Nanobody mutations at an interface with the ribonuclease P protein component

The target was the ribonuclease P protein component from the Terrabacteria group: MLEKKNRLLKRKEFSYVFHRGKRFSTKLVVLNYTPTKLPQFRVGFSVSKKIGKAVIRNKVKRRMREIVRSLKNQINDQYNYVFVARAGIEVASYDEIKQSIVYCLEKCGLTKKEPN

The starting nanobody, numbered sequentially along its chain, was: QVQLQESGGGLVQPGGSLRLSCAASGSISGDYSTGWYRQAPGKQREPVAISFSPDTLRYAEPVKGRFTISRDNAQNKVYLQMNSLKPEDTAVYYCWLQLERDPGDSWGQGTQVTVSS

Here is the predicted structure of the unmutated complex.
Amino acid sequence: MLEKKNRLLKRKEFSYVFHRGKRFSTKLVVLNYTPTKLPQFRVGFSVSKKIGKAVIRNKVKRRMREIVRSLKNQINDQYNYVFVARAGIEVASYDEIKQSIVYCLEKCGLTKKEPN
Amino acid sequence: QVQLQESGGGLVQPGGSLRLSCAASGSISGDYSTGWYRQAPGKQREPVAISFSPDTLRYAEPVKGRFTISRDNAQNKVYLQMNSLKPEDTAVYYCWLQLERDPGDSWGQGTQVTVSS
């Protein structure tokens, strides 16, 4: 499970990333990101009611958290992130979701130069 | 702006078949995913069959083996062949299209499919 220090917890934190951050769209997720002064990144996940009922939304959110946890050492710590699920994600595989998240991070220059 | 128009819905007996078509028009550039969702009365809209760019197909469990999605990229059309229809398949079927680089999704107005004896 992704540690609390790497989670966006407050509504104001999400709002700041959404309104002040840059946005990058791909086939399963939309990434929003903005610089942070914190020593490490924080990440939030947004899954709209349009994706499905609570069980489905919680499953999607849990998968995205697990993917980010697996990439923790490769993610640039100088930013905060919000990943927004797009329609279709509810039938995508774990690997497809991971590929989309990795693609967003790479294309936006948000990965560390050398993985740990 | 992408516009979607569904056709092919109707009334059919259990065990029958229908073929849905969706024509996409407007500003379609780059890779896109497309497919079919459905919404039965009193239920949430749910995915039925999705063609992810570039060529990955996914089906909802209740329709596997009975429904087949296909697409004609030259004409920007997507089809849903529905075989062995059951009363549980009764719903409004929506065409859906998602451009990779555009955060908004496009949805059709829907076409009614009714499976009734």
């Amino acid at each position: 499970m992704l540690e609390k220090k790497n989670r966006l917890l407050k509504r104001k934190e999400f709002s700041y990333v959404f309104h002040r951050g840059k946005r990058f769209s791909t086939k399963l997720v939309v990434l929003n990101y903005t610089p942070t002064k914190l020593p490490q990144f924080r990440v939030g996940f947004s899954v709209s009611k349009k994706i499905g009922k609570a069980v489905i939304r919680n499953k999607v959110k849990r998968r995205m958290r697990e993917i980010v946890r697996s990439l923790k050492n490769q993610i640039n710590d100088q930013y905060n992130y919000v990943f927004v699920a797009r329609a279709g994600i509810e039938v995508a595989s774990y690997d497809e979701i991971k590929q989309s998240i990795v693609y967003c991070l790479e294309k936006c220059g948000l990965t560390k130069k050398e993985p740990n | 702006q992408v516009q979607l128009q569904e056709s092919g819905g109707g009334l059919v007996q259990p065990g029958g078949s229908l073929r849905l078509s969706c024509a996409a028009s407007g500003s379609i550039s780059g890779d896109y995913s497309t497919g079919w969702y459905r919404q039965a009365p009193g239920k949430q809209r749910e995915p039925v069959a999705i063609s992810f760019s570039p060529d990955t197909l996914r089906y909802a469990e209740p329709v596997k083996g009975r429904f087949t999605i296909s697409r004609d990229n030259a004409q920007n059309k997507v089809y849903l062949q529905m075989n062995s229809l059951k009363p549980e398949d009764t719903a409004v079927y929506y065409c859906w299209l998602q451009l990779e680089r555009d955060p908004g999704d496009s949805w059709g107005q829907g076409t009614q499919v009714t499976v009734s004896s």

All structures and outcomes here were computed rather than measured, so every effect on binding is a prediction.

Round 1. The binder received S33Y in CDR1 and R58V in CDR2. Ser33 had grazed target Lys27, while Arg58 had rested against target Val91 and formed a salt bridge with target Glu96. With both mutations in place, the binder was predicted to fall far short of the running best, at this point the starting design. The variant could not be placed reliably on the target. Valine cannot form that salt bridge, which was a plausible cause, although the bulky tyrosine may also have mattered. Neither mutation was kept.

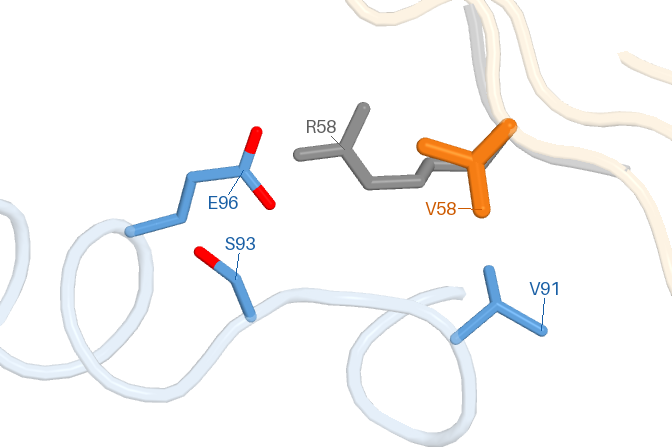
R58V laid onto the earlier design's pose, with the old side chain in gray, the new one in orange and target Val91, Ser93 and Glu96 in blue. Here and below, any dashes link polar atoms that lie close in one sampled model; the description keeps to bonds found in a majority of the models.

Round 2. D105N removed the charge from binder Asp105 in CDR3, which had formed a salt bridge with target Arg86. The variant's predicted binding was stronger than that of the running best, and it was carried forward. Asn105 only brushed target Ala87. Elsewhere, binder Ile50 gained contact with target Gly88, and binder Phe52 and Gln98 gained hydrogen bonds to target Lys27, while binder Tyr37, Ser53 and Glu100 lost bonds to target Glu90, Lys27 and Thr26, respectively. Giving up the salt bridge may have let the interface settle into a better overall fit.

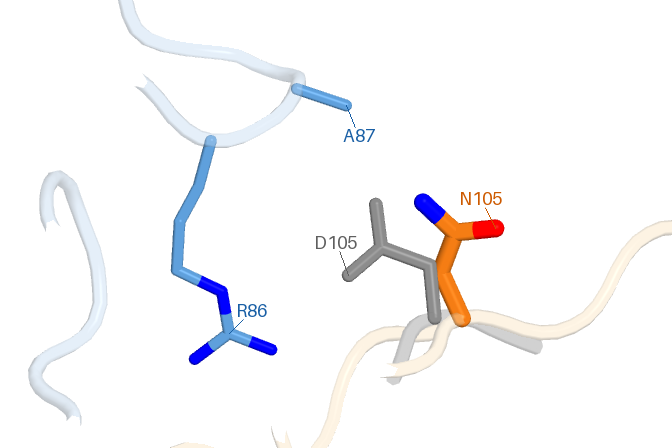
D105N with target Arg86 and Ala87.

Round 3. F52S replaced an aromatic ring in CDR2 with a small polar group. Binder Phe52 had nestled against target Leu28, Gly88, Val91 and Ala92, with its backbone hydrogen-bonded to target Lys27. Compared with the running best, F52S was predicted to reduce affinity greatly, and it was discarded. No dependable binding pose emerged, probably because serine could not cover this largely nonpolar patch.

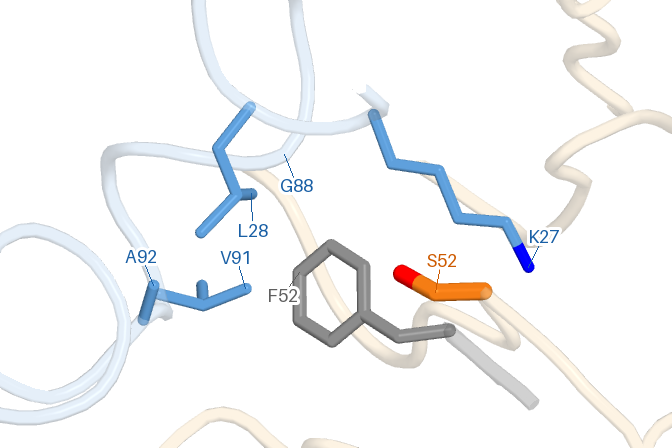
F52S with target Lys27, Leu28, Gly88, Val91 and Ala92.

Round 4. P103L altered binder Pro103 in CDR3, whose backbone had hydrogen-bonded to target Arg86. Against the target, P103L made for a far worse binder in the prediction, so proline stayed. The variant's position on the target was uncertain. Proline restricts the backbone, and leucine may have loosened a loop shape needed to engage Arg86.

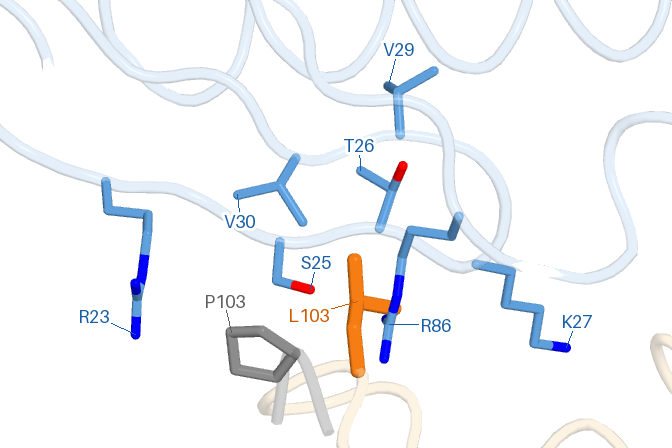
P103L laid onto the earlier design's pose, with target Arg23, Ser25, Thr26, Lys27, Val29, Val30 and Arg86.

Round 5. S53G removed the side chain of binder Ser53 in CDR2, which had lightly touched target Lys27. With S53G in place, the binder was predicted to underperform the running best, and the mutation was dropped. Gly53 made similarly faint contact, so the contacts did not explain the loss. Added flexibility beside binder Phe52 was one possibility.

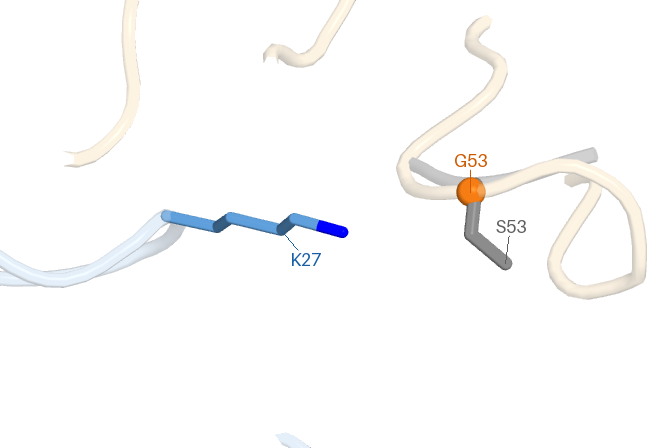
S53G with target Lys27.

Round 6. G104K put a long, positively charged side chain on binder Gly104 in CDR3, whose backbone had hydrogen-bonded to target Arg86. This variant's computed binding was far weaker than that of the running best, and it was set aside. No trustworthy pose was found. The loop may have needed a backbone geometry that favors glycine, or the added charge may have been unwelcome near Arg86.

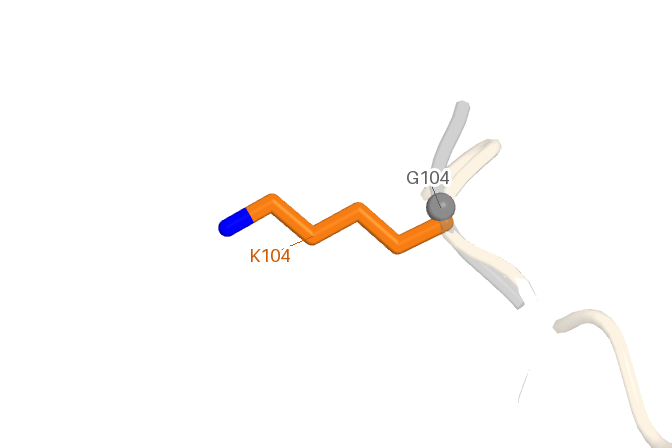
G104K laid onto the earlier design's pose, with no target residue near enough to be drawn.

Round 7. D55S in CDR2 was paired with N105D in CDR3. Binder Asp55 had made no consistent target contact, and Asn105 had brushed target Ala87. Relative to the running best, the pair was predicted to reduce affinity, and neither was retained. Ser55 also lacked consistent contact. Asp105 regained its salt bridge with target Arg86, but the hydrogen bonds from binder Gln98 to target Lys27 and from binder Gly104 to Arg86 disappeared. As in round 2, the salt bridge seemed to come at a cost elsewhere, although D55S may have contributed.

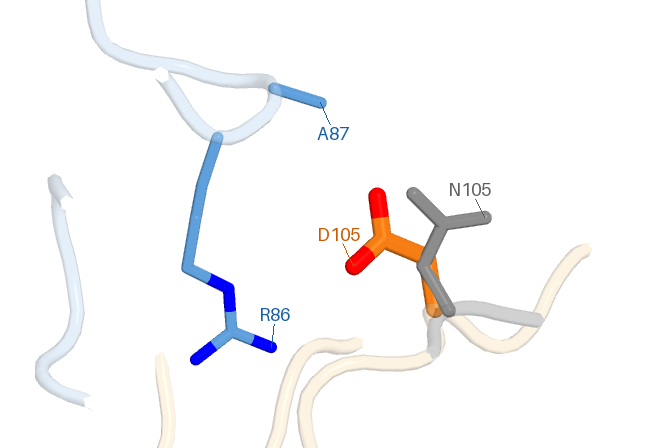
N105D with target Arg86 and Ala87.

Round 8. T56K in CDR2 came with L99F in CDR3. Binder Thr56 had grazed target Glu96, and the backbone of binder Leu99 had hydrogen-bonded to target Arg86. The pair made for a better predicted binder, which became the running best. Lys56 lightly touched target Glu96 and Gln99, Phe99 kept the backbone bond, and binder Gly104 lost its bond to Arg86. These contacts did not account for the gain. Lysine near an acidic residue may have helped, as may a ring that steadied CDR3, but neither mutation was tested alone.

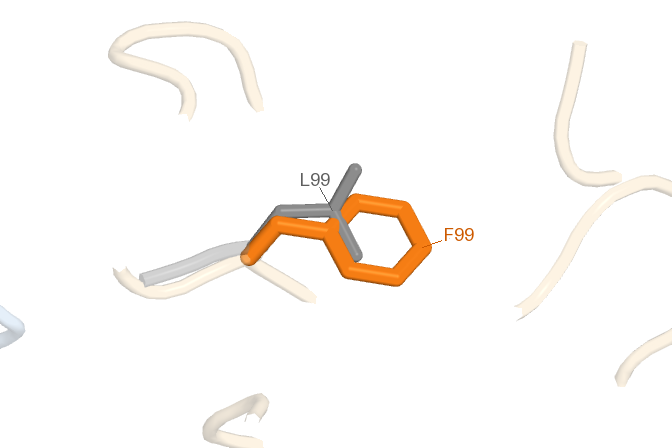
L99F, with no target residue near enough to be drawn.

Round 9. I50Y enlarged binder Ile50 in CDR2, which had lain against target Gly88 and Val91. With I50Y in place, the modelled binder fell far behind the running best, so isoleucine stayed. Tyr50 kept those contacts and also reached target Glu90, forming a hydrogen bond. However, among other shifts, binder framework residues Tyr37 and Gln44 lost their bonds to the backbones of target Gly88 and Lys49, respectively. The larger ring probably disturbed the surrounding fit by more than its new bond was worth.

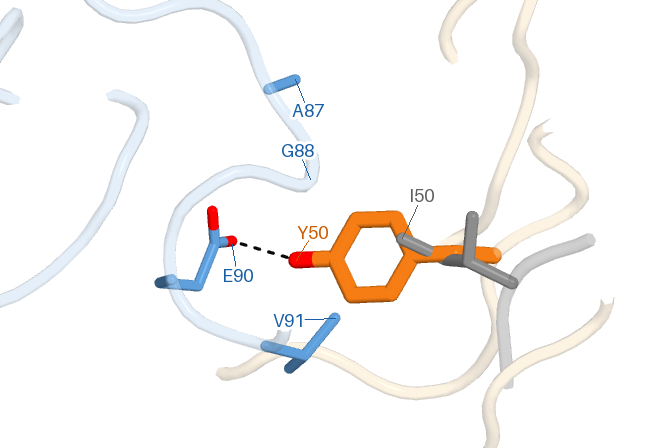
I50Y with target Ala87, Gly88, Glu90 and Val91.

Round 10. Q98A shortened binder Gln98 in CDR3, which had leaned on target Arg86 and hydrogen-bonded to the backbones of target Lys27 and Ala87. The variant's predicted binding was stronger than that of the running best, and Q98A was carried forward. Ala98 scarcely reached Arg86, but binder Gly104 recovered its backbone bond to that residue. A smaller side chain may have let CDR3 settle more comfortably around the arginine, outweighing the lost bonds.

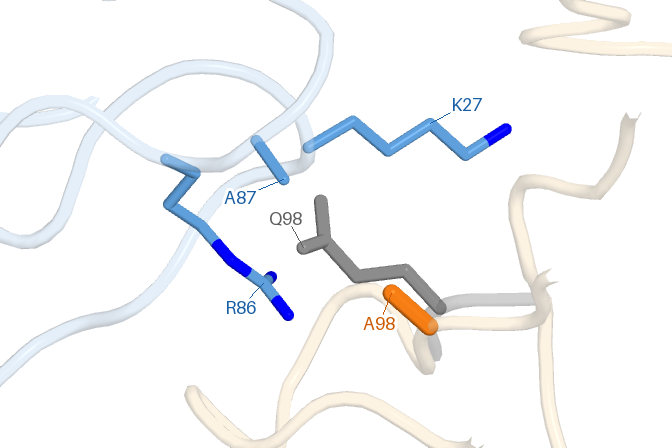
Q98A with target Lys27, Arg86 and Ala87.

Round 11. Y32R introduced a positive charge at binder Tyr32 in CDR1, which had made only glancing contact with target Lys27. Compared with the running best, Y32R was predicted to reduce affinity sharply, and it was not kept. Arg32 also just grazed Lys27. Among several rearrangements, binder Asp31 traded close packing against Lys27 for a backbone hydrogen bond, and binder Gln44 and Glu100 lost bonds to target Lys49 and Ser25, respectively. Repulsion from Lys27, or loss of the ring's support within the binder, could have been responsible.

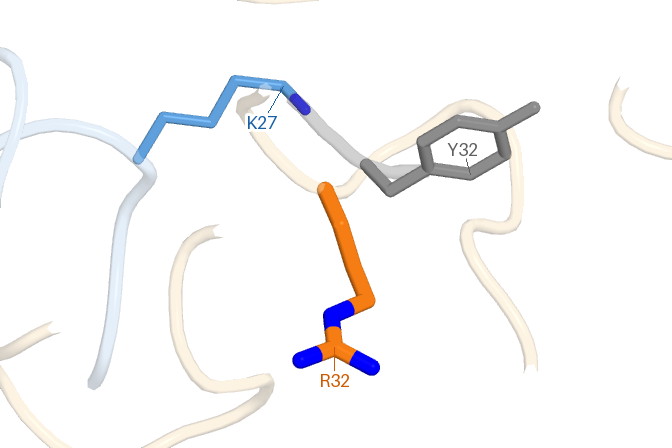
Y32R with target Lys27.

Round 12. I50T in CDR2 was combined with P103W in CDR3. Binder Ile50 had contacted target Gly88 and Val91, while Pro103 by now rested against target Arg23. The combination made for a far worse binder by prediction and was rejected. Its pose could not be established with confidence. Either reduced nonpolar contact at position 50 or an altered loop at position 103 could have explained this, and both positions had already been sensitive to single mutations.

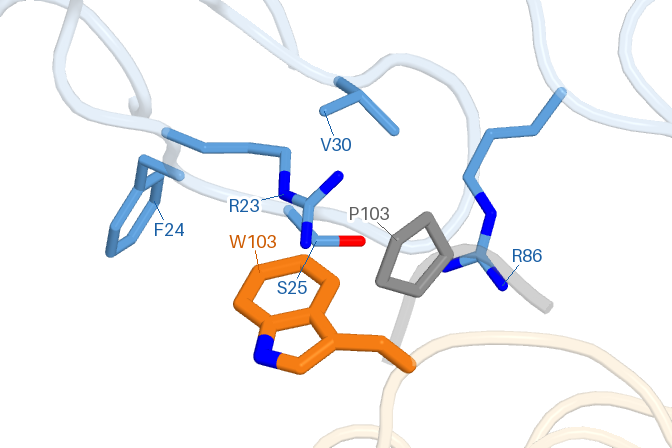
P103W laid onto the earlier design's pose, with target Arg23, Phe24, Ser25, Val30 and Arg86.

Round 13. F52D placed a negative charge at binder Phe52, which had still covered target Leu28, Gly88, Val91 and Ala92 and bonded through its backbone to target Lys27. With F52D in place, the binder was expected to underperform the running best by a wide margin, so phenylalanine remained. Asp52 kept the backbone bond and lay against Lys27, but left the nonpolar patch. The salt bridges from binder Asp31 to target Lys27 and from binder Arg58 to target Glu96 were also lost. Together with F52S, this suggested that the patch needed a large hydrophobic partner.

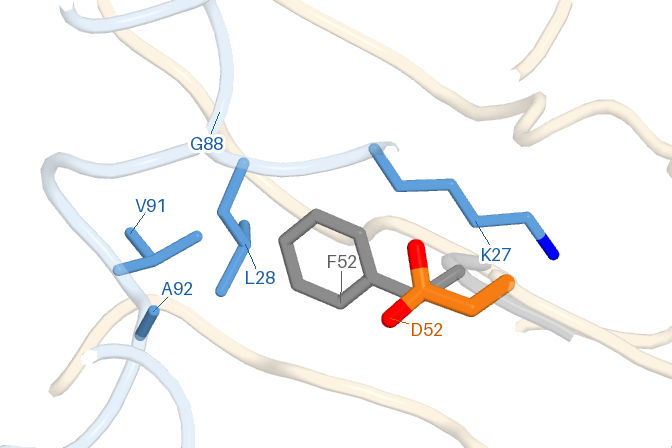
F52D with target Lys27, Leu28, Gly88, Val91 and Ala92.

Round 14. R101S shortened binder Arg101 in CDR3, which had lain against target Phe24 and hydrogen-bonded to target Tyr103 and the backbone of target Ser25. The variant's modelled binding was weaker than that of the running best, and it was dropped. Ser101 retained only a light touch on Ser25. Serine presumably lacked the reach to replace arginine's packing and hydrogen bonds.

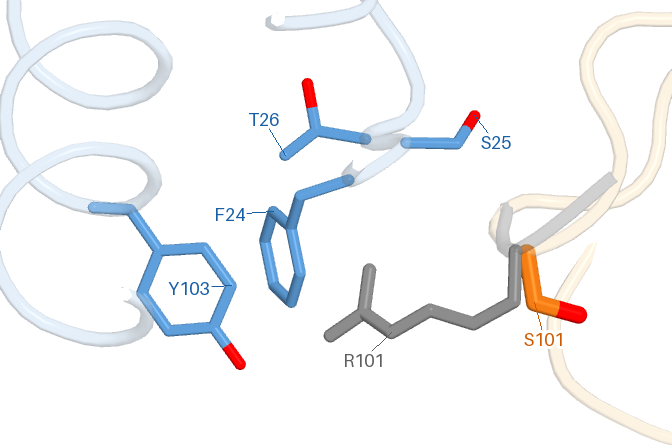
R101S with target Phe24, Ser25, Thr26 and Tyr103.

Round 15. S33G in CDR1 accompanied R58I in CDR2. Binder Ser33 had brushed target Lys27, and binder Arg58 had contacted target Val91 while pairing with the charge of target Glu96. Compared with the running best, these mutations were predicted to reduce affinity greatly, and both were discarded. No reliable pose resulted. As in round 1, a nonpolar residue at position 58 could not supply the salt bridge, a likely cause, but position 33 had again changed too.

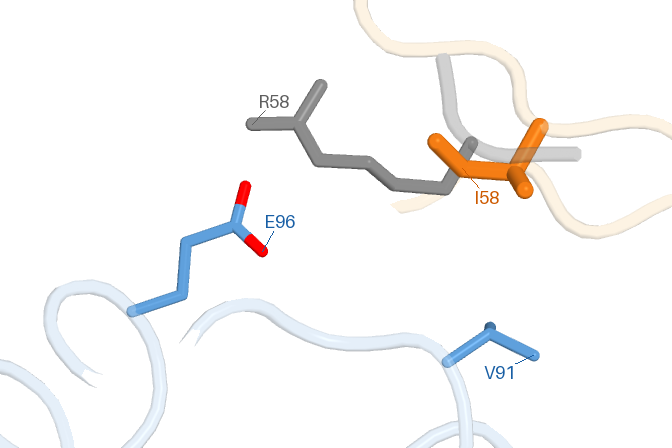
R58I with target Val91 and Glu96.

Round 16. S33T in CDR1 was paired with R101G in CDR3. Binder Ser33 had skimmed target Lys27, and binder Arg101 had engaged target Phe24, Ser25 and Tyr103. The pair made for a much poorer predicted binder and was not kept. Thr33 pressed against Lys27, while Gly101 made only a backbone-to-backbone hydrogen bond with Ser25. Binder Tyr37 and Trp96 gained contacts, but binder Gln44 lost its hold on target Lys49, Gly52 and Lys53. Losing arginine probably hurt, as in round 14, though the larger drop could have reflected glycine's flexibility, the threonine, or both.

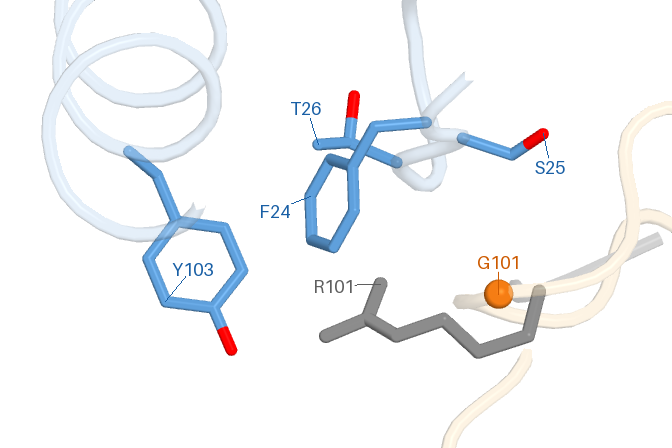
R101G with target Phe24, Ser25, Thr26 and Tyr103.

The best design overall came from round 10 and carried T56K, Q98A, L99F and D105N. It was predicted to bind far better than the starting nanobody, and its interface was modelled with confidence.

Its sequence was: QVQLQESGGGLVQPGGSLRLSCAASGSISGDYSTGWYRQAPGKQREPVAISFSPDKLRYAEPVKGRFTISRDNAQNKVYLQMNSLKPEDTAVYYCWLAFERDPGNSWGQGTQVTVSS

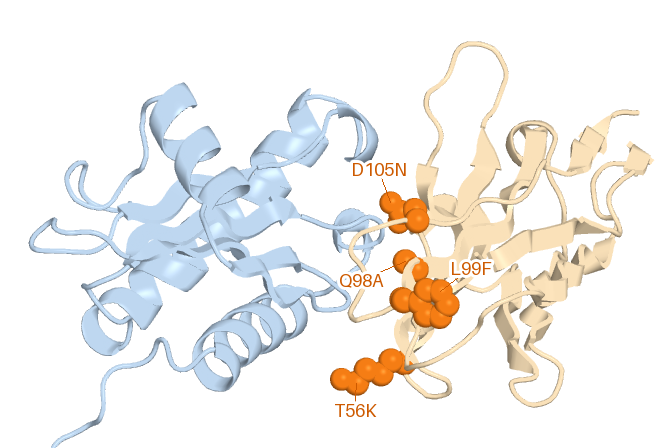
The whole final complex, with the target in pale blue, the binder in pale orange and the side chains that differ from the start as orange spheres.

The predictions favored a binder that covered the target's Leu28, Gly88, Val91 and Ala92 patch with a large hydrophobic side chain, Phe52, beside a more compact aliphatic one, Ile50. They also favored the long reach of binder Arg101 toward target Phe24, Ser25 and Tyr103. Binder Arg58 and Asp31 supplied complementary charges for target Glu96 and Lys27, although neither was tested in isolation. Binder Tyr37, Gln44, Pro47 and Trp96 added further contacts and were never varied.

Around target Arg86, the predictions favored hydrogen bonds from the CDR3 backbone, with a small Ala98, a neutral Asn105, and Pro103 and Gly104 preserved. Binder Lys56 and Phe99 were favored as a pair. The binder changes to avoid, by these predictions, were small polar or acidic residues at 52, tyrosine at 50, arginine at 32, glycine at 53, short side chains at 101 and bulky replacements at 103 or 104. A new hydrogen bond or salt bridge did not ensure stronger predicted binding when contacts elsewhere gave way.